# Mutating a minibinder against a CarD family regulator

A methionine in one of the target's strands offered a binder both a backbone to pair with and a greasy side chain to cover. The target was a CarD family transcriptional regulator from Clostridiaceae, possibly a single domain of it, and the binder was a 64-residue miniprotein. All structures and binding effects described here were computed rather than measured.

Target sequence: MFEIGDKIIYPMQGAGVIQGIEEKDFSGEKKKYYIIKMLTNNMQLMIPMDRIIDSNLRLVTNESTLDKILLDLNTTDFSSNDNISSKQRYQSNMDKIKSGSLKENLEVVYDLTCLSKEKSLNSTEKQMLTNARKFLVDEIILVKNLTEDEADNLLDENIN

Starting binder: DEDEDEFELVPVITARRGEEELAYRALELFRQFGYDVRIVRPVTDDDDPDRIIFFVLLPRRRRR

Predicted structure:
């Protein structure tokens, strides 16, 4: 499924590298785990190999795919979000971030940025936007070899 | 049957002893995104005494 050295996105946590596979026995049950070293904070994550298919773990995108997704964002109409309640909007955005999809994470950032132009975001919405932006900026940095400021500006150019 | 298989503890994070704050930040991110991160005491890795393993409570994936 994944090989050691693969650069991956761990949904809701960020970018990391497959460091190895370990067999561990917890409560009498032996399982194999991918060990993932996170790039931004040197933390290690684990994921059971039998949960990998359902985990939405993915390889970091390539540059051509990133460019296409950013271009498609500029041509996609997201205004339909005005027709749902705040609770439905929050849950929809939550599900998008949990998917690990680059495109869906961009949709969350776009939605909350547009919302912030109409009214003050509450603390939960601000936190979600902060997290979603962080995940995107970190992936853009890796894909395009940019500084944090350059990646942040690139994201802003495509959202605003 | 369903009651027996509702939830399981899944190891998700390791941290070196003394660096547990990184693990708690990552657990908080799981919680913020709707994971049921009930307080579970982390355990020391039997194979490496400087390594601490943190768990989350997740629904079991498969039942038949």

That methionine was target M46. The binder's first strand paired with it and with target Q44, its helix lay against target M12 and Q13, and its second strand touched target F26. Mutations always refer to the binder, and each design was made from the best design so far.

## Design 1: F33R/T44S/R51Y

Benchmarked against the starting binder, F33R/T44S/R51Y ranked far lower for predicted binding. On the binder's helix, F33 had nestled among target M12, M94, I97, K98, N131 and F135; of these, arginine kept only M12. Binder R51Y removed a salt bridge to target E22, while position 44 made no lasting contact. Either loss may have contributed.

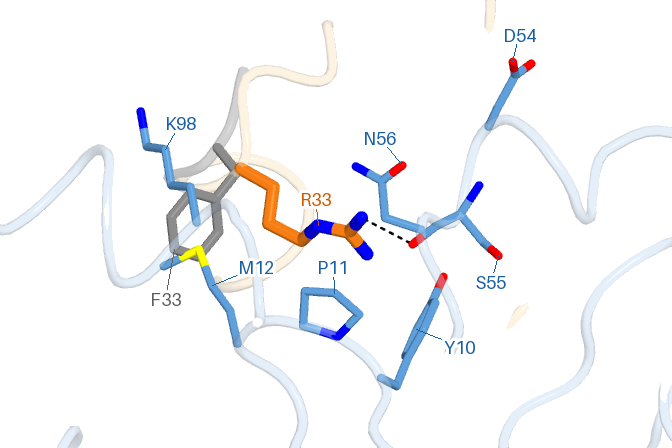
F33R near target P11, M12 and S55, with the old binder overlaid on the new pose (old side chain gray, new orange, target residues blue). In every panel, a dashed line is a polar contact in that particular model; the text goes by what most predictions agree on, which may be fewer bonds.

## Design 2: P11K

The P11K variant was predicted to be a much weaker binder. Proline, in the first strand, had rested against target F26, Y33 and M46, whereas lysine lay against target Y10. A charged side chain probably suited these largely nonpolar surroundings poorly.

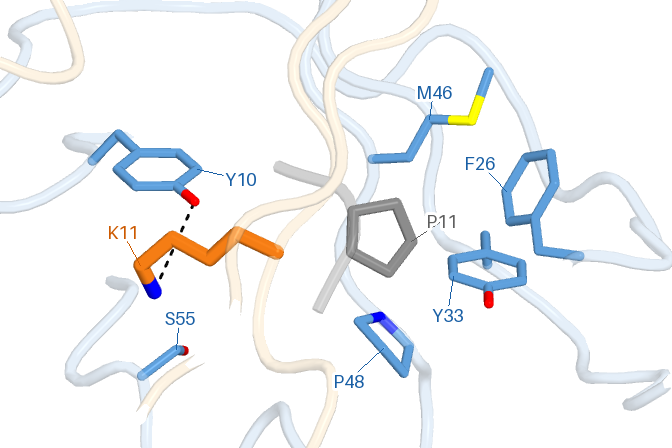
P11K with target Y10, F26, Y33 and M46.

## Design 3: F33S

F33S was neutral for predicted binding. Serine kept contact with target M12 and made a backbone hydrogen bond to target K98, but gave up the ring's other packing. The phenylalanine was apparently dispensable, despite its extensive contacts.

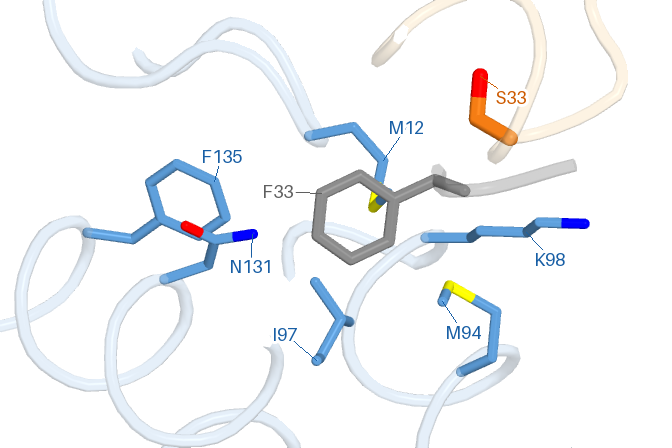
F33S with target M12, M94, I97 and K98.

## Design 4: T14R

T14R ranked higher for predicted binding and became the best design so far. Like threonine, arginine hydrogen-bonded to target Q44 and maintained the strand pairing. It also reached target E22, forming a salt bridge as binder R51 lost its own. This new charge pair plausibly explained the gain, despite the like charge of target K24 nearby.

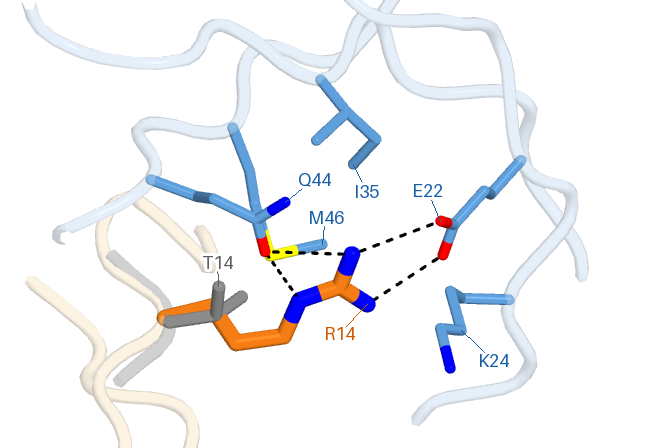
T14R with target E22, K24, Q44 and M46.

## Design 5: P11L/R14Q/R61E

Set against the best design so far, P11L/R14Q/R61E was predicted to bind equally well. Leucine moved from proline's patch to target Y10 and L45. Glutamine kept the strand pairing but lost the bridge to target E22, and R61E, in the binder's tail, lost one to target D54. New packing may have offset these losses.

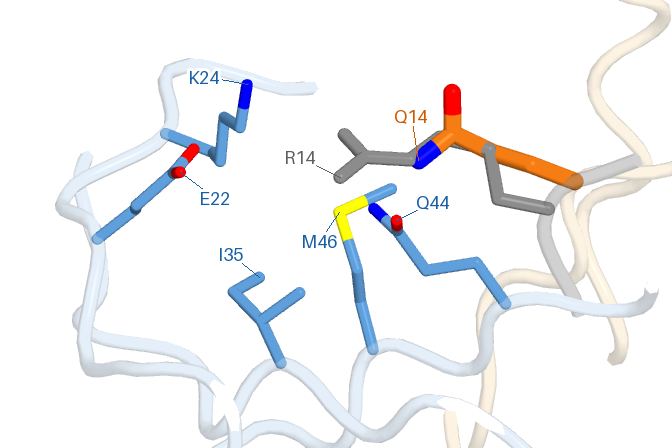
R14Q with target E22, K24, Q44 and M46.

## Design 6: P11L/F33E/I53L

P11L/F33E/I53L made no appreciable difference to predicted binding. L11 again found target Y10 and L45, while E33 retained target M12 and M94 but not I97 or F135. In the second strand, L53 kept target F26 and released M46. Gains and losses may have cancelled.

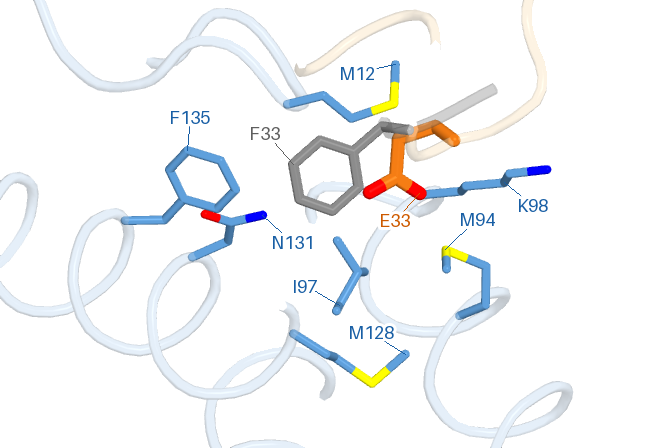
F33E with target M12, M94, I97 and K98.

## Design 7: V10W/E19N/L58I

V10W/E19N/L58I ranked far lower for predicted binding. Binder V10 had fitted against target P48 and R51, but the bulky tryptophan kept only R51. I58 lost leucine's contact with that same arginine, and loop position 19 only grazed the target either way. Disturbed packing around target R51 was a possible cause.

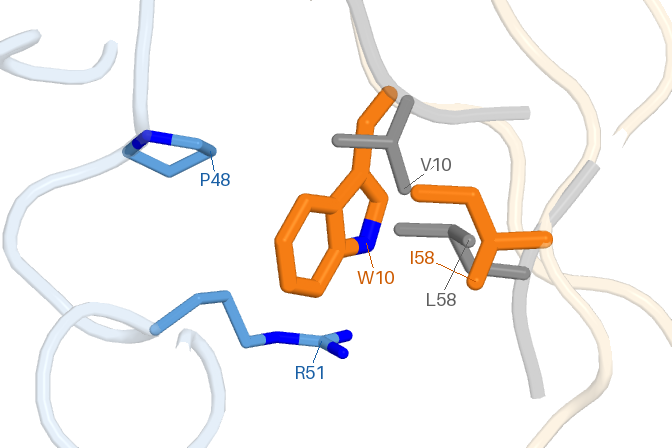
V10W and L58I with target P48 and R51.

## Design 8: V12I/L58F/P59Y

The V12I/L58F/P59Y variant was a weaker binder in the prediction. I12 preserved the strand pairing and added packing on target F26, Y33 and M46. However, positions 58 and 59 both let go of target R51, as did binder E8 and V10, which may have outweighed the added packing.

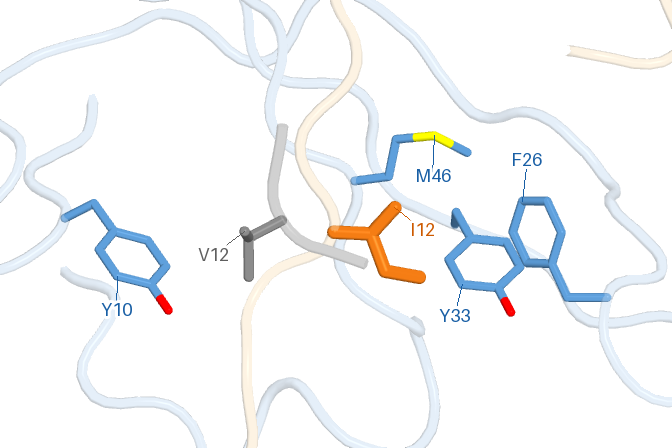
V12I with target F26, Y33 and M46.

## Design 9: E8W/V12M/L58E

E8W/V12M/L58E was neutral for predicted binding. Binder M12 covered the same patch as isoleucine had. W8 replaced a salt bridge to target R51 with packing against it, while E58 lost touch with the target. Extra contact from position 12 again came without a net gain.

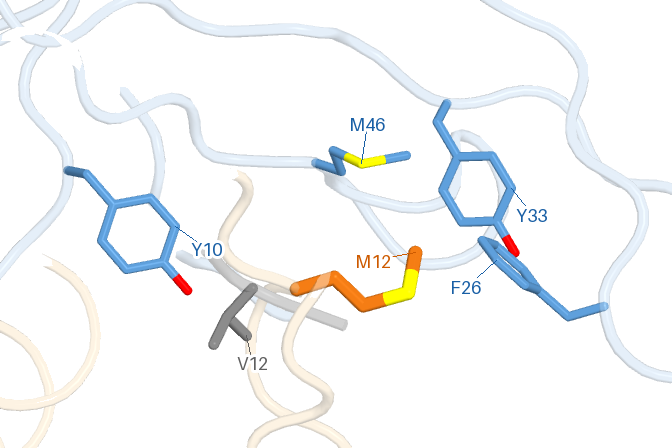
V12M with target F26, Y33 and M46.

## Design 10: P11L/E28R/I53L

P11L/E28R/I53L ranked higher for predicted binding and was carried forward as the best design so far. Leucine 11 exchanged target F26, Y33 and M46 for Y10, L45 and I47, a hydrophobic cluster well matched to its branched side chain. L53 kept target F26, and helix position 28 made no lasting contact before or after.

The leucine packing was an appealing explanation, but no mutation was isolated. Design 6 shared both leucines and gained nothing, so R28, the retention of F33, or both apparently mattered too.

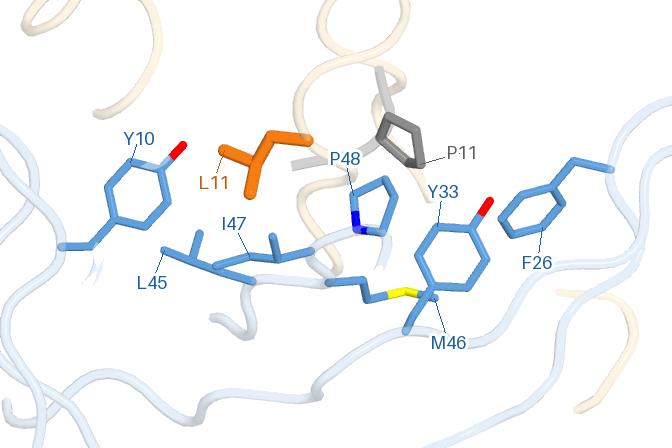
P11L with target Y10, L45 and I47.

## Design 11: L9I/G18S/V43R

The L9I/G18S/V43R variant was predicted to be an equivalent binder. Position 9 lost its backbone hydrogen bond to target R51 and only brushed nearby residues. In the binder's loops, S18 stayed clear of the target and R43 merely grazed target F26, consistent with peripheral roles.

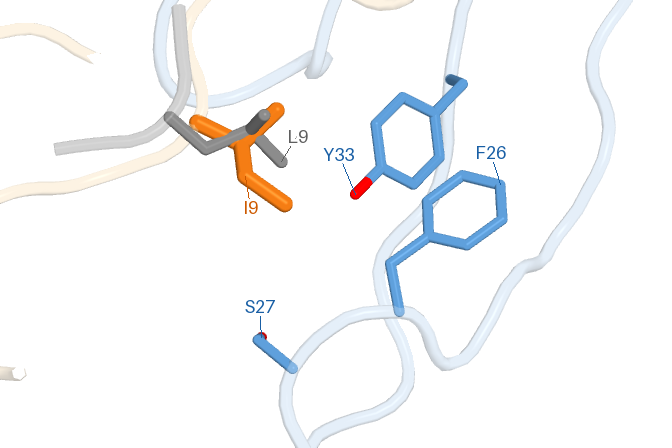
L9I with target F26, S27 and Y33.

## Design 12: A26K/L27A/F33E

A26K/L27A/F33E weakened predicted binding. K26, like alanine, touched target Q13 and M43, and position 27 stayed off the interface. E33 gained a salt bridge to target K98 but lost the ring's hydrophobic contacts. Binder L11, I13 and L29 also lost packing, suggesting a wider disturbance that the bridge could not repay.

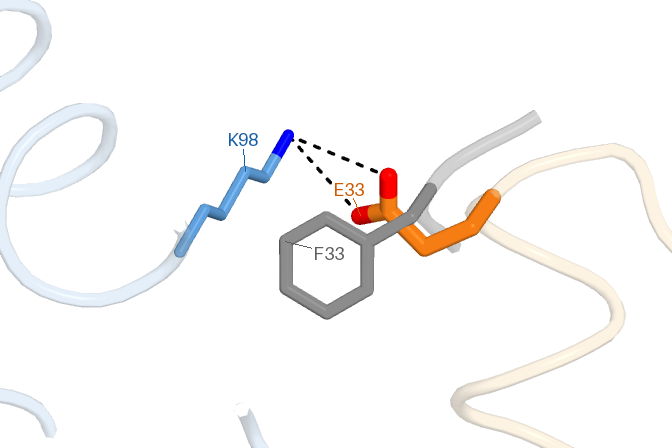
F33E with target K98, the old binder overlaid on the new pose.

## Design 13: D46E

D46E ranked level with the best design so far for predicted binding. Neither acid made lasting target contact from this loop, so the extra length presumably had little to act on.

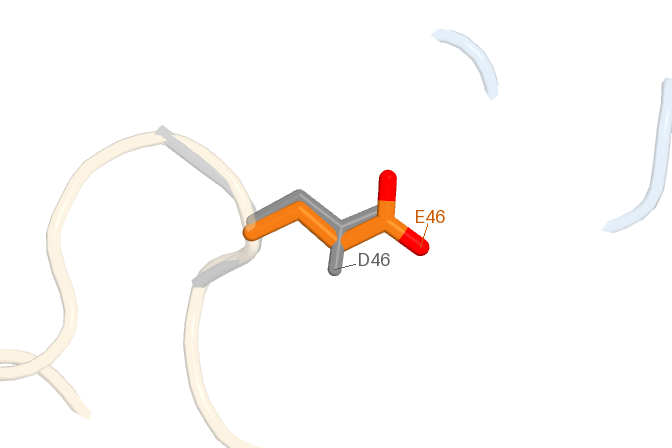
D46E, with no target residue close enough to draw.

## Design 14: D5S

The D5S variant was predicted to bind about as well as its parent. Neither residue engaged the target from the binder's acidic N-terminus, suggesting that this charge was dispensable.

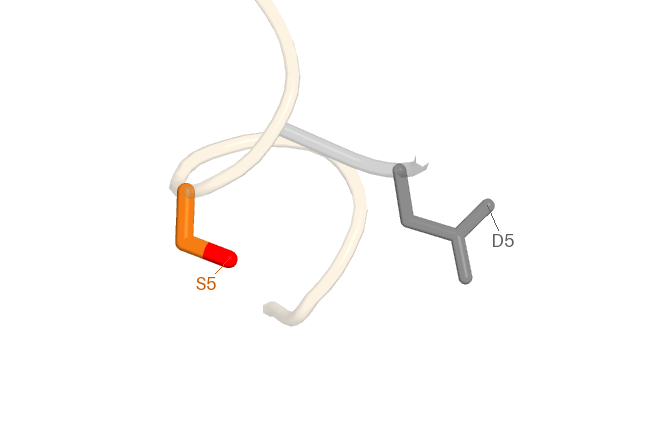
D5S, with the old binder overlaid on the new pose and no target residue close enough to draw.

## Design 15: V10T/V12W/D47Y

V10T/V12W/D47Y was a setback for predicted binding. W12 covered target F26, Y33 and M46, but binder F55 lost its contact with F26, perhaps through crowding. The more polar T10 only skimmed target R51, and Y47 gave up a salt bridge to target K24. Any of these could have contributed.

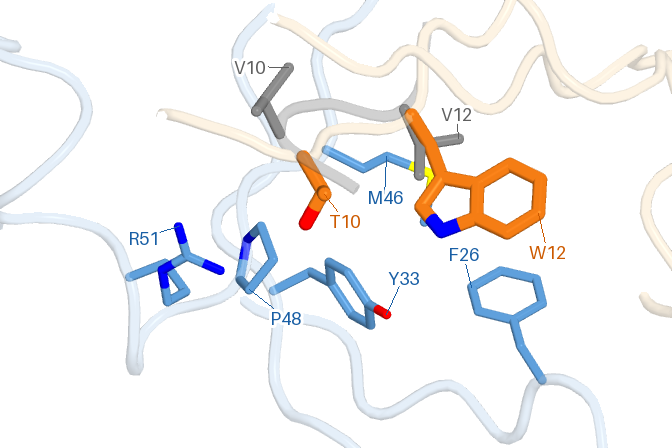
V12W and V10T with target F26, Y33, M46, P48 and R51.

## Design 16: L9I/Y24Q/L58I

L9I/Y24Q/L58I ranked equally for predicted binding. I9 traded the backbone hydrogen bond to target R51 for packing on target F26 and P48, apparently an even exchange. Position 24 stayed off the interface, and I58 only brushed target R51.

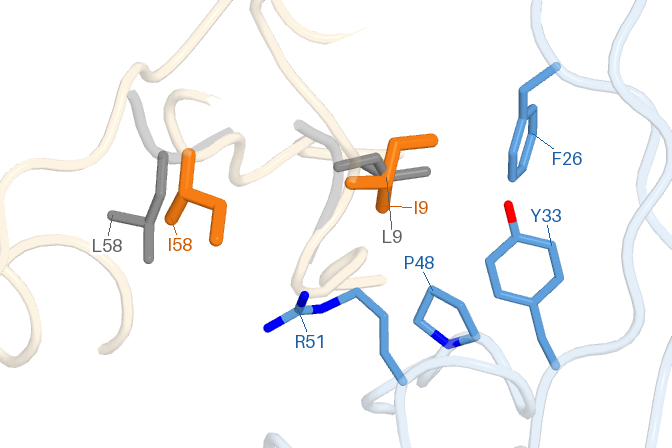
L9I and L58I with target F26, Y33, P48 and R51.

## Design 17: E4D/R14Q/F33E

The E4D/R14Q/F33E variant was predicted to be a much weaker binder. Q14 kept its hydrogen bonds to target Q44 but lost the bridge to E22, while E33 lost target M94 and I97. Position 4 made no lasting contact. R14Q and F33E had each appeared in a neutral design, so their cost probably depended on the accompanying residues.

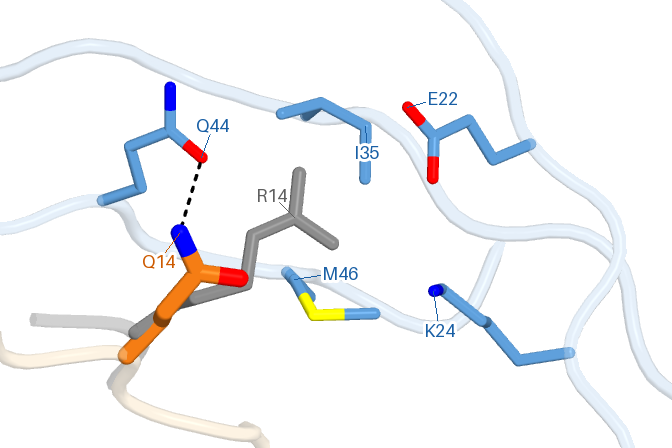
R14Q with target E22, K24, Q44 and M46.

## Design 18: F7Y

F7Y was neutral for predicted binding. Neither ring engaged the target from the beginning of the first strand, so the added hydroxyl presumably found no partner there.

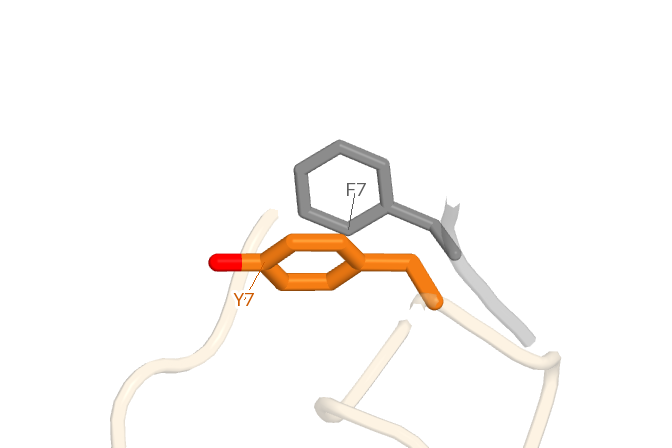
F7Y, with no target residue close enough to draw.

## The final binder

Design 10 was the best overall, carrying P11L/T14R/E28R/I53L relative to the start. Its predicted binding was far better than the starting binder's, and its interface was modelled with confidence.

Final binder: DEDEDEFELVLVIRARRGEEELAYRALRLFRQFGYDVRIVRPVTDDDDPDRILFFVLLPRRRRR

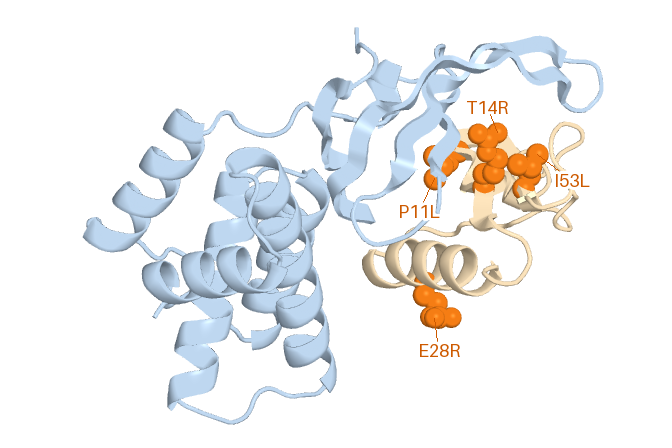
The final complex, with the target pale blue, the binder pale orange and the mutated side chains as orange spheres.

## What this target wants from a binder

The predictions favored a strand paired through binder positions 12 and 14 with target M46 and Q44. Arginine at 14, reaching target E22, was the only mutation shown to help on its own. At 11, they favored a nonpolar residue, with leucine against target Y10, L45 and I47 in the best design, and disfavored lysine. Valine sufficed at 10 and 12, where no replacement came with a gain.

Around this strand, the favored design placed hydrophobic residues 53 and 55 on target F26, acidic residues 45 and 47 near target K24, and E8 beside target R51. Its helix set F30 against target Y10 and Q13, and F33 against target M12, M94, I97 and K98. Serine was tolerated at 33, but no design with a charge there improved.

The predictions argued for caution with tryptophan at 10 or 12, with stripping several contacts from target R51, and with replacing R14 and F33 together, although these lessons came from combined mutations. Single changes away from the interface, at 5, 7 and 46, left predicted binding essentially unchanged.